# Shaping a nanobody against a helical face of formate dehydrogenase

This site, on a formate dehydrogenase sequence from a gammaproteobacterium, is almost entirely helical and places greasy side chains among acidic and basic ones. A binder has to cover nonpolar surface while finding partners for the polar groups it takes out of water. Here the binder is a 120-residue nanobody (VHH).

Target sequence: MTRPVKMINQIALNMSANGSHDEVALQVAQHLEKFWTGTMKTRVIKQCSIENTEFSLISRKALHYLEAMQKAKPS

Starting nanobody: DVQLVESGGGLVQAGGSLGLSCAASGTISSSNVMGWYRQAPGKQREMVATSTSGGLIDYADSAKGRFTISRDNAKNTVYLQMNSLKPEDTAVYYCNYEVVTRRGQLLSYWGQGTQVTVSS

In silico complex, binder last:
Amino acid sequence: MTRPVKMINQIALNMSANGSHDEVALQVAQHLEKFWTGTMKTRVIKQCSIENTEFSLISRKALHYLEAMQKAKPS
Amino acid sequence: DVQLVESGGGLVQAGGSLGLSCAASGTISSSNVMGWYRQAPGKQREMVATSTSGGLIDYADSAKGRFTISRDNAKNTVYLQMNSLKPEDTAVYYCNYEVVTRRGQLLSYWGQGTQVTVSS
């Protein structure tokens, strides 16, 4: 069973050649927004807020963008 | 558009403290990422600390334990308290404001920068 932090770090690694740091971070965030459930997104954002040392720098930035995407939504 | 006004920079002796502030105005999203970056002469701009409007915070390893980012969402203002300053912290510090639009575009705005100089 793959932990969410390992999944995001692998996604970020797979996309790392796509552009600059911030461009890749945005692409990772967009991937999570499209394919992950609301529960999965909420849990991984919470995990990063408690302890972010296992997240790569790109993954941390992606989660910052992902959180901003969640806050912009009507709910 | 967003305008950023930075303040709080200056000259300080090693071991000292400084507080930076950055107020955002204009077309402000309630969902944003604000942060502090710095650029020393001959080096690339690097992240120091970031904070989302929802409370997610990150620090560069060089800042952990010494710097504290905080924000006042009602005033659209972000703060950086810098303690135990070292000469290596000497740089121009820039405020950054980012928003991801409903169409998924990243809009990024930068302040003019404020000089922090730490003497040995």

All structures and outcomes below come from computation, and no affinity has been measured. Numbering runs sequentially along each chain, not by an antibody scheme. Mutations are always in the binder. Each trial is compared with the reference, the best design up to that point, and its mutations are kept only if it improves on that design.

## 1. S31->N + V33->T

Variant S31->N + V33->T is predicted to be a weaker binder than the reference. In the reference CDR1, S31 hydrogen-bonds to the backbone of target A68 and touches target K71, while V33 rests against target H64. The variant has no reliable modelled pose. Asparagine may be too long for the serine's bond, or threonine too polar for the valine's place.

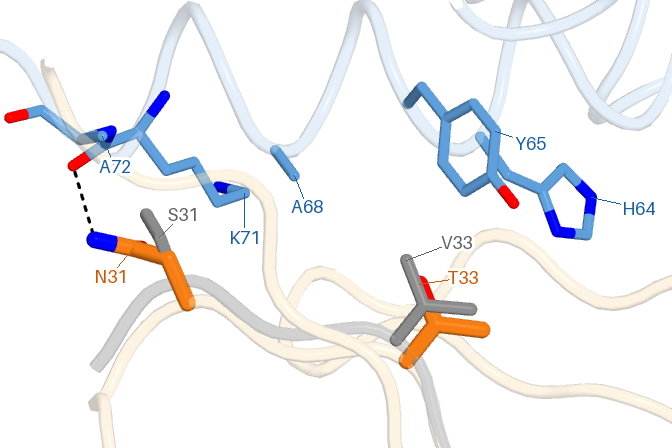
S31->N + V33->T near target H64, A68 and K71, with old side chains in gray, new ones in orange and target residues in blue. Only one of the repeated predictions is pictured each time, with dashes for its possible hydrogen bonds; the discussion ignores those that don't recur across predictions.

## 2. I57->S + L106->I

After I57->S + L106->I, the binder is expected to lose affinity. Binder I57 in CDR2 only grazes target N52 and H64, whereas L106 in CDR3 lies against target Y65. Isoleucine branches closer to the backbone than leucine and might meet that ring differently, but the variant cannot be placed with confidence and neither mutation can be singled out.

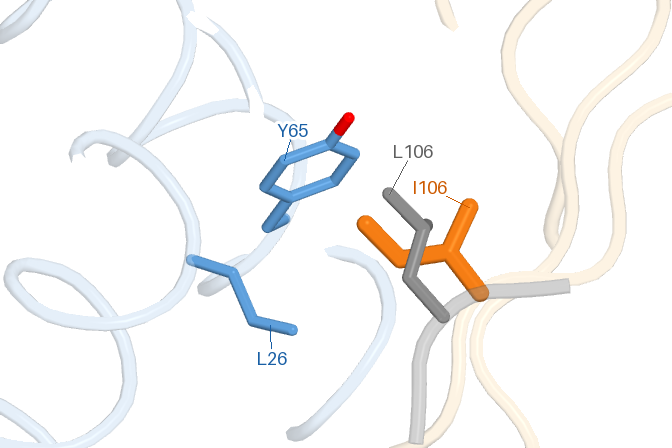
L106->I with target L26 and Y65.

## 3. T52->R + G104->Y

For T52->R + G104->Y, the prediction is a large affinity loss. Binder T52 in CDR2 contacts target H64 and hydrogen-bonds to target E67, and the backbone of G104 in CDR3 bonds to target Q30. Arginine could in principle pair with the glutamate, yet no dependable pose emerges. Both replacements are much larger, so crowding is a plausible cause.

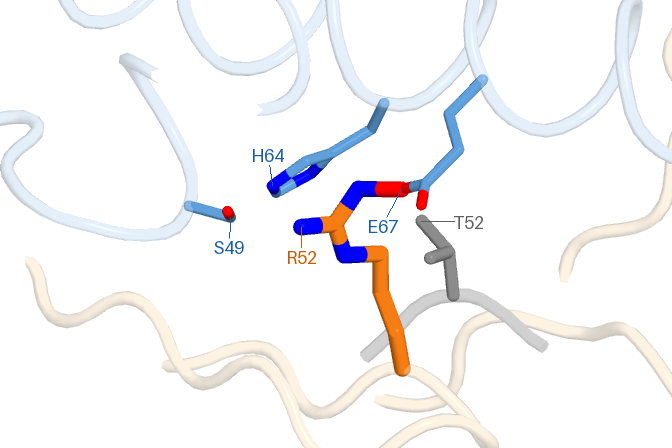
T52->R with target S49, H64 and E67.

## 4. V33->W + T50->M

Variant V33->W + T50->M is modelled as a severely compromised binder. Both original residues address target H64, V33 through nonpolar contact and T50, in CDR2, through a hydrogen bond. Methionine lacks the hydroxyl for that bond, and tryptophan needs far more room than valine. The variant's placement is uncertain, so overfilling the space around the histidine is only an inference.

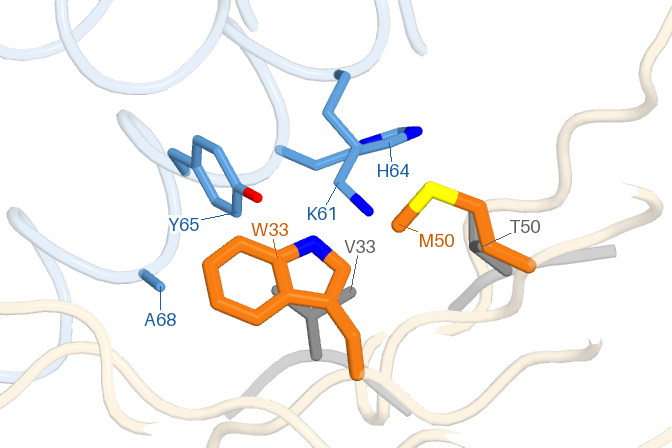
V33->W + T50->M with target K61, H64, Y65 and A68.

## 5. I57->T + D58->W

After I57->T + D58->W, predicted affinity falls sharply. Binder I57 sits at the margin of the interface, but its CDR2 neighbor D58 hydrogen-bonds to target N52 and forms a salt bridge with target R60. Tryptophan cannot supply that negative charge, which makes it the likelier culprit, although there is no trustworthy pose to check.

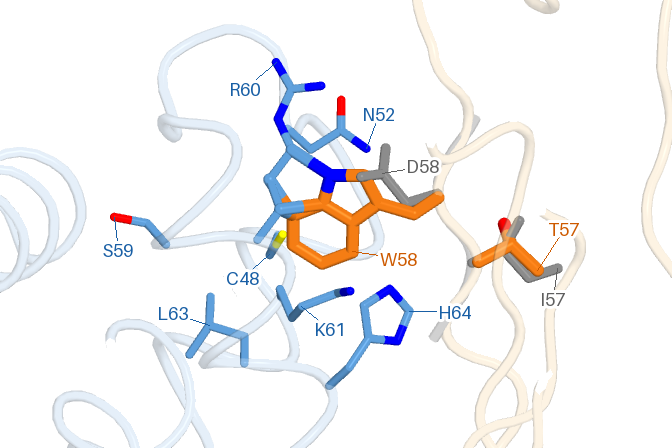
I57->T + D58->W with target N52, R60 and H64.

## 6. T52->S + V100->I

T52->S + V100->I gives a large predicted affinity gain and becomes the reference. Binder S52 keeps the threonine's contact with target H64 and its bond to target E67. In CDR3, I100 covers the same target residues as valine, L26, Y65 and M69, with an extra carbon. The backbone of binder G54 gains a hydrogen bond to target E67, while binder S31 loses its bond to target A68. Removing a methyl may let CDR2 settle, and adding one may fill the hydrophobic patch better, but this trial cannot divide the credit.

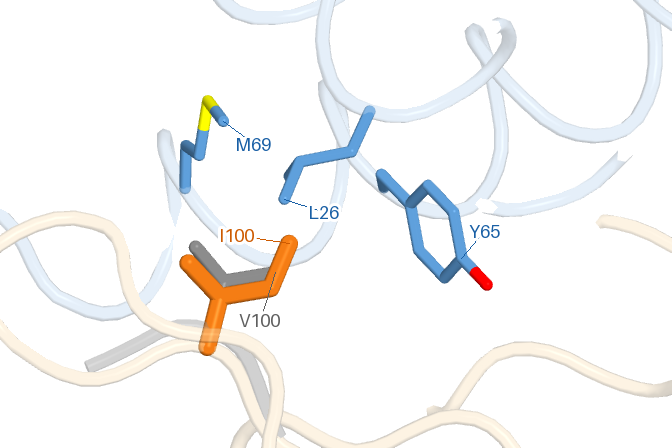
V100->I with target L26, Y65 and M69.

## 7. S31->H + I100->V

Variant S31->H + I100->V is computed to bind less well than the reference. Binder H31 keeps the serine's contacts with target A68 and K71, reaches A72 and hydrogen-bonds to the K71 backbone. Binder V100 still meets target L26, Y65 and M69, and binder L56 picks up target E67. These added contacts do not explain a loss, though valine may fill its patch less completely.

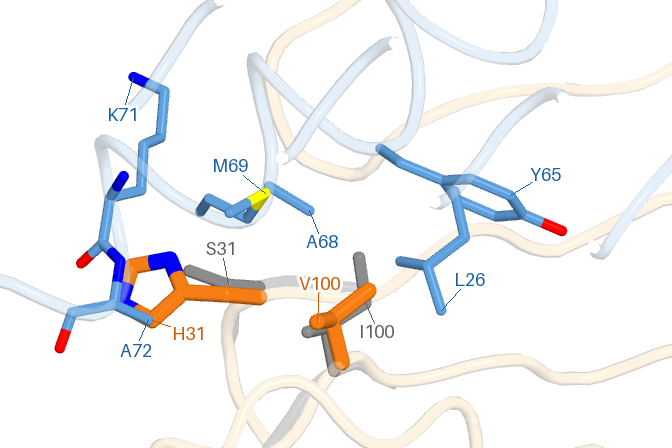
S31->H + I100->V with target L26, Y65, M69, K71 and A72.

## 8. L56->E + L106->P

After L56->E + L106->P, the binder is expected to show a steep drop in affinity. Binder L56 in CDR2 nestles among target I45, C48, S49, L63 and H64, a largely nonpolar pocket where a carboxylate would be costly to bury. Proline at 106 constrains the backbone and replaces the leucine lying on target Y65. Either could account for the lack of a credible pose.

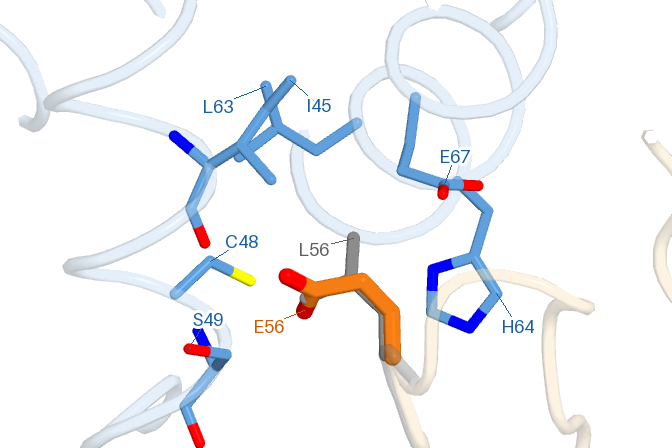
L56->E, overlaid on the reference pose, with target I45, C48, S49, L63 and H64.

## 9. L56->F + L106->N

For L56->F + L106->N, the prediction is a large affinity loss. Phenylalanine keeps binder position 56 hydrophobic, but its rigid ring may not fit where leucine does, between target I45, C48 and L63. Asparagine meanwhile offers target Y65 a polar amide in place of a hydrocarbon. The binding geometry is unresolved, so both explanations stay open.

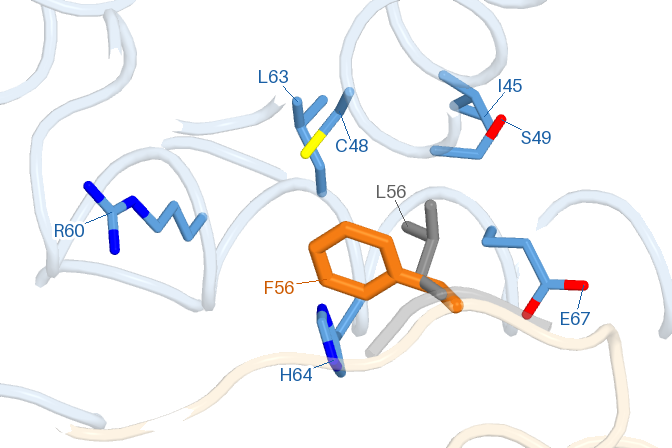
L56->F, overlaid on the reference pose, with target I45, C48, L63 and H64.

## 10. G54->E + G104->Q

Variant G54->E + G104->Q is predicted to be a much poorer binder. In CDR2, the G54 backbone bond to target E67 disappears, and E54 presses against target E67 and K71, bringing two carboxylates together. Binder Q104 retains the backbone bond to target Q30 and adds contact with target M69. Binder I100 gains target A68 but leaves L26, and binder S52 loses its contact with target H64. Charge repulsion that shifts the binder is a reasonable reading, though the glutamine may contribute.

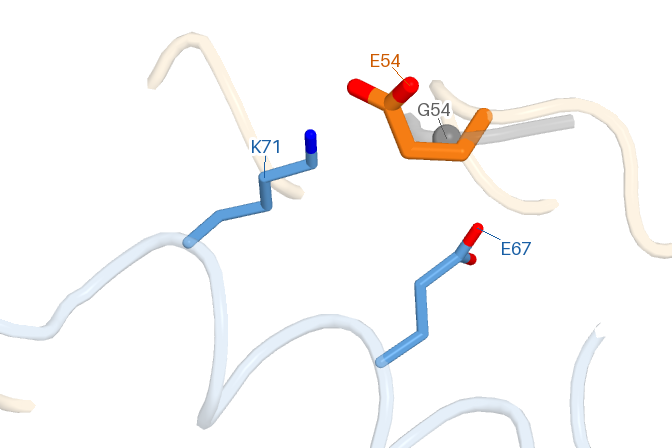
G54->E with target E67 and K71.

## 11. G54->Y + D58->W

After G54->Y + D58->W, predicted affinity is far below that of the reference, and the complex cannot be modelled with confidence. Tyrosine adds bulk where the glycine backbone bonds to target E67, and tryptophan again removes the salt bridge to target R60. Both D58->W variants fare badly, but each carries a second mutation.

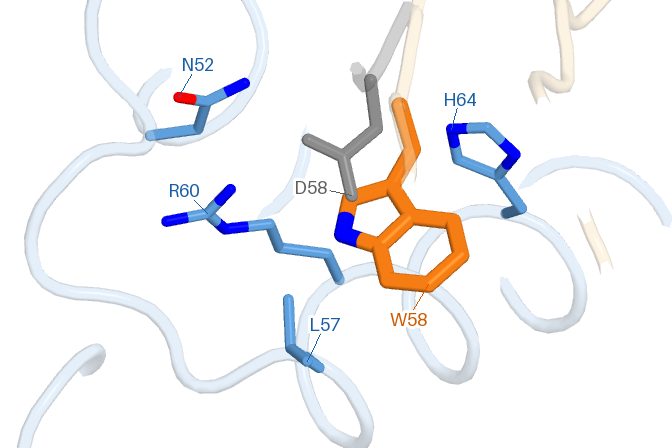
D58->W with target N52, L57, R60 and H64.

## 12. S31->I + S51->F

S31->I + S51->F gives a predicted affinity loss. Binder I31 still touches target A68 but trades K71 for A72. In CDR2, F51 only brushes target H64, as the serine does. Further along, binder L56 loses target I45, and binder D58 no longer lies snugly against target R60. The added bulk may disturb CDR2 while contributing little contact of its own.

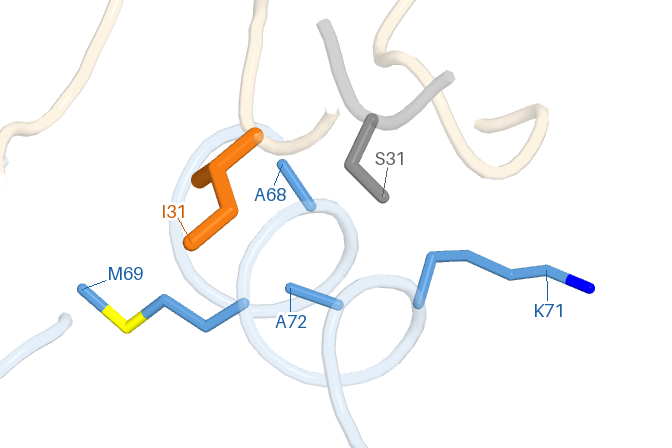
S31->I with target A68, K71 and A72.

## 13. I57->T

Variant I57->T is modelled as an improved binder and becomes the reference. Like isoleucine, binder T57 only skims target N52 and H64, so the contacts do not explain the gain. A smaller or less greasy residue may suit this spot between the L56 and D58 anchors. The result also points toward D58->W as the problem in trial 5, albeit on a different background.

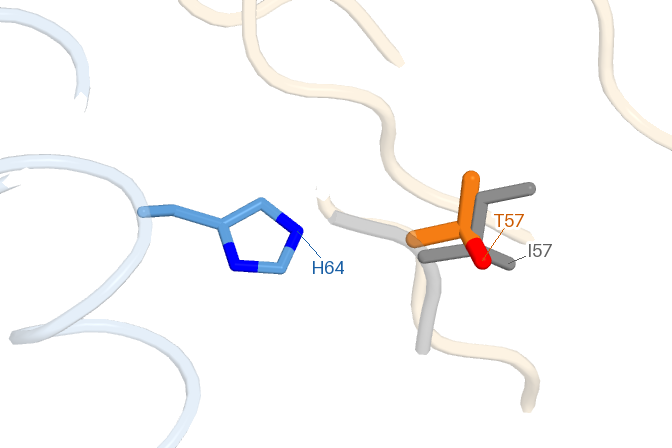
I57->T with target H64.

## 14. S52->T + T57->I

After S52->T + T57->I, the binder is expected to lose a great deal of affinity. Both positions keep their own contacts, and binder L56 gains target E67. However, binder S31 leaves target A68 and the bond from binder G54 to target E67 vanishes. This variant differs from the trial 6 design only at position 52, which suggests that threonine's methyl hinders the loop's approach to the glutamate. Undoing I57->T probably adds to the loss.

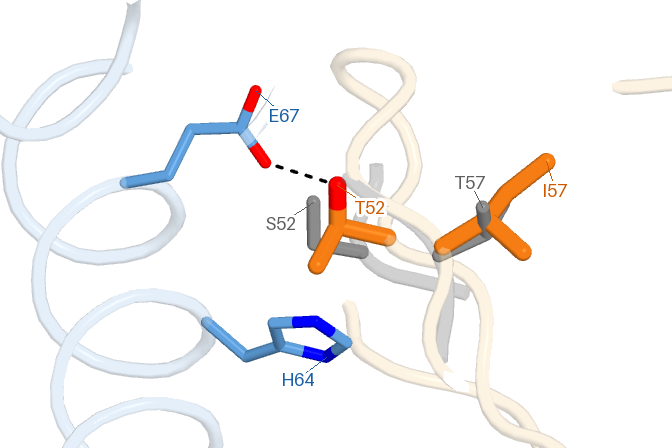
S52->T + T57->I with target H64 and E67.

## 15. G55->T + G104->L

G55->T + G104->L yields a predicted affinity gain, and both mutations enter the reference. Binder G55 in CDR2 hardly reaches target E67, whereas T55 hydrogen-bonds to it through both backbone and side chain. Binder L56 also gains contact and a backbone bond with that glutamate. Binder L104 keeps the backbone bond to target Q30 and now leans on it too. These additions apparently outweigh binder S31 losing contact with target A68, K71 and A72, though their separate shares are unknown.

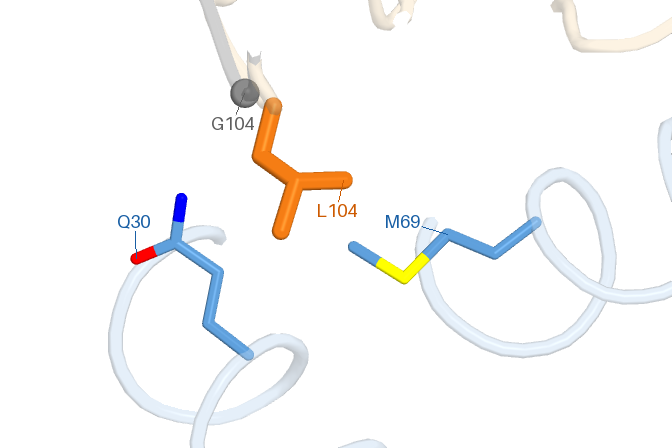
G104->L with target Q30 and M69.

## 16. S30->D + L106->T

Variant S30->D + L106->T is predicted to be a stronger binder and takes over as the reference. In CDR1, S30 lightly touches target K71 and A72, and D30 only K71. Attraction to the lysine is possible, but no salt bridge is modelled. Binder T106 keeps the contact with target Y65 and adds L26, perhaps because its compact shape seats CDR3 better. Neither mutation is tested alone.

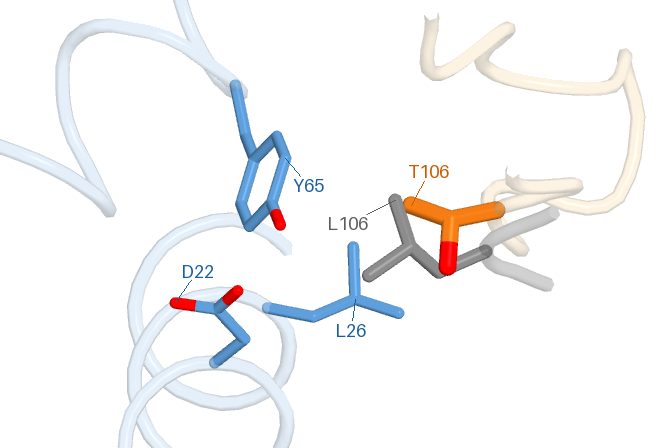
L106->T with target D22, L26 and Y65.

## 17. T57->A

After T57->A, predicted affinity is about level with the reference, so threonine stays. Binder A57 makes the same glancing contact with target N52 and H64. The hydroxyl therefore seems dispensable, and the gain in trial 13 may come from removing isoleucine. Serine is also small, but its effect in trial 2 cannot be separated from L106->I.

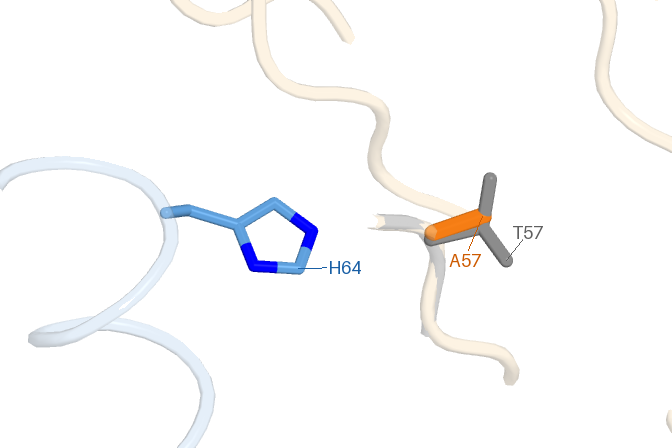
T57->A with target H64.

## The resulting design

The best design overall comes from trial 16 and carries S30->D + T52->S + G55->T + I57->T + V100->I + G104->L + L106->T. It has a confidently modelled interface and is predicted to bind far better than the starting nanobody.

Final nanobody: DVQLVESGGGLVQAGGSLGLSCAASGTISDSNVMGWYRQAPGKQREMVATSSSGTLTDYADSAKGRFTISRDNAKNTVYLQMNSLKPEDTAVYYCNYEVITRRLQTLSYWGQGTQVTVSS

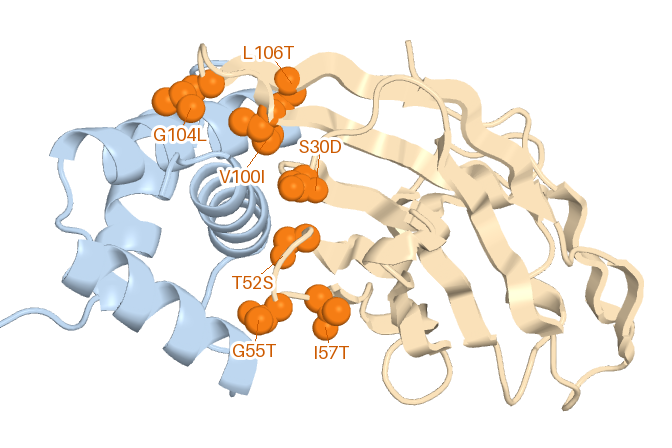
The final complex, with the target in pale blue, the binder in pale orange and side chains that differ from the start as orange spheres.

## What this target wants from a binder

In CDR2, the predictions favor leucine at 56 for the pocket around target I45, C48 and L63, and aspartate at 58 for target R60 and N52. Target E67 is best served by hydrogen-bond donors, namely the hydroxyls of binder S52 and T55 and the nearby backbone. Position 54 stays glycine, and threonine or alanine suits 57. Small binder residues, V33 and T50, flank target H64, while binder S31 bonds to the backbone of target A68.

In CDR3, the favored residues offer aliphatic surface: I100 for target Y65 and M69, compact T106 for target L26 and Y65, and L104, which in the final model touches target E33 and M69 while its backbone bonds to Q30. Binder E98 and framework Y37 both engage target K61, with E98 also bonding to target Y65, but neither is varied here.

The predictions disfavor an acid beside target E67, a charge or ring in the leucine pocket, loss of the salt bridge to target R60, and bulky replacements for the small residues around target H64. Every variant that introduces an aromatic side chain is predicted to bind worse. Most of this evidence comes from paired mutations, so it supports these combinations more firmly than any single substitution.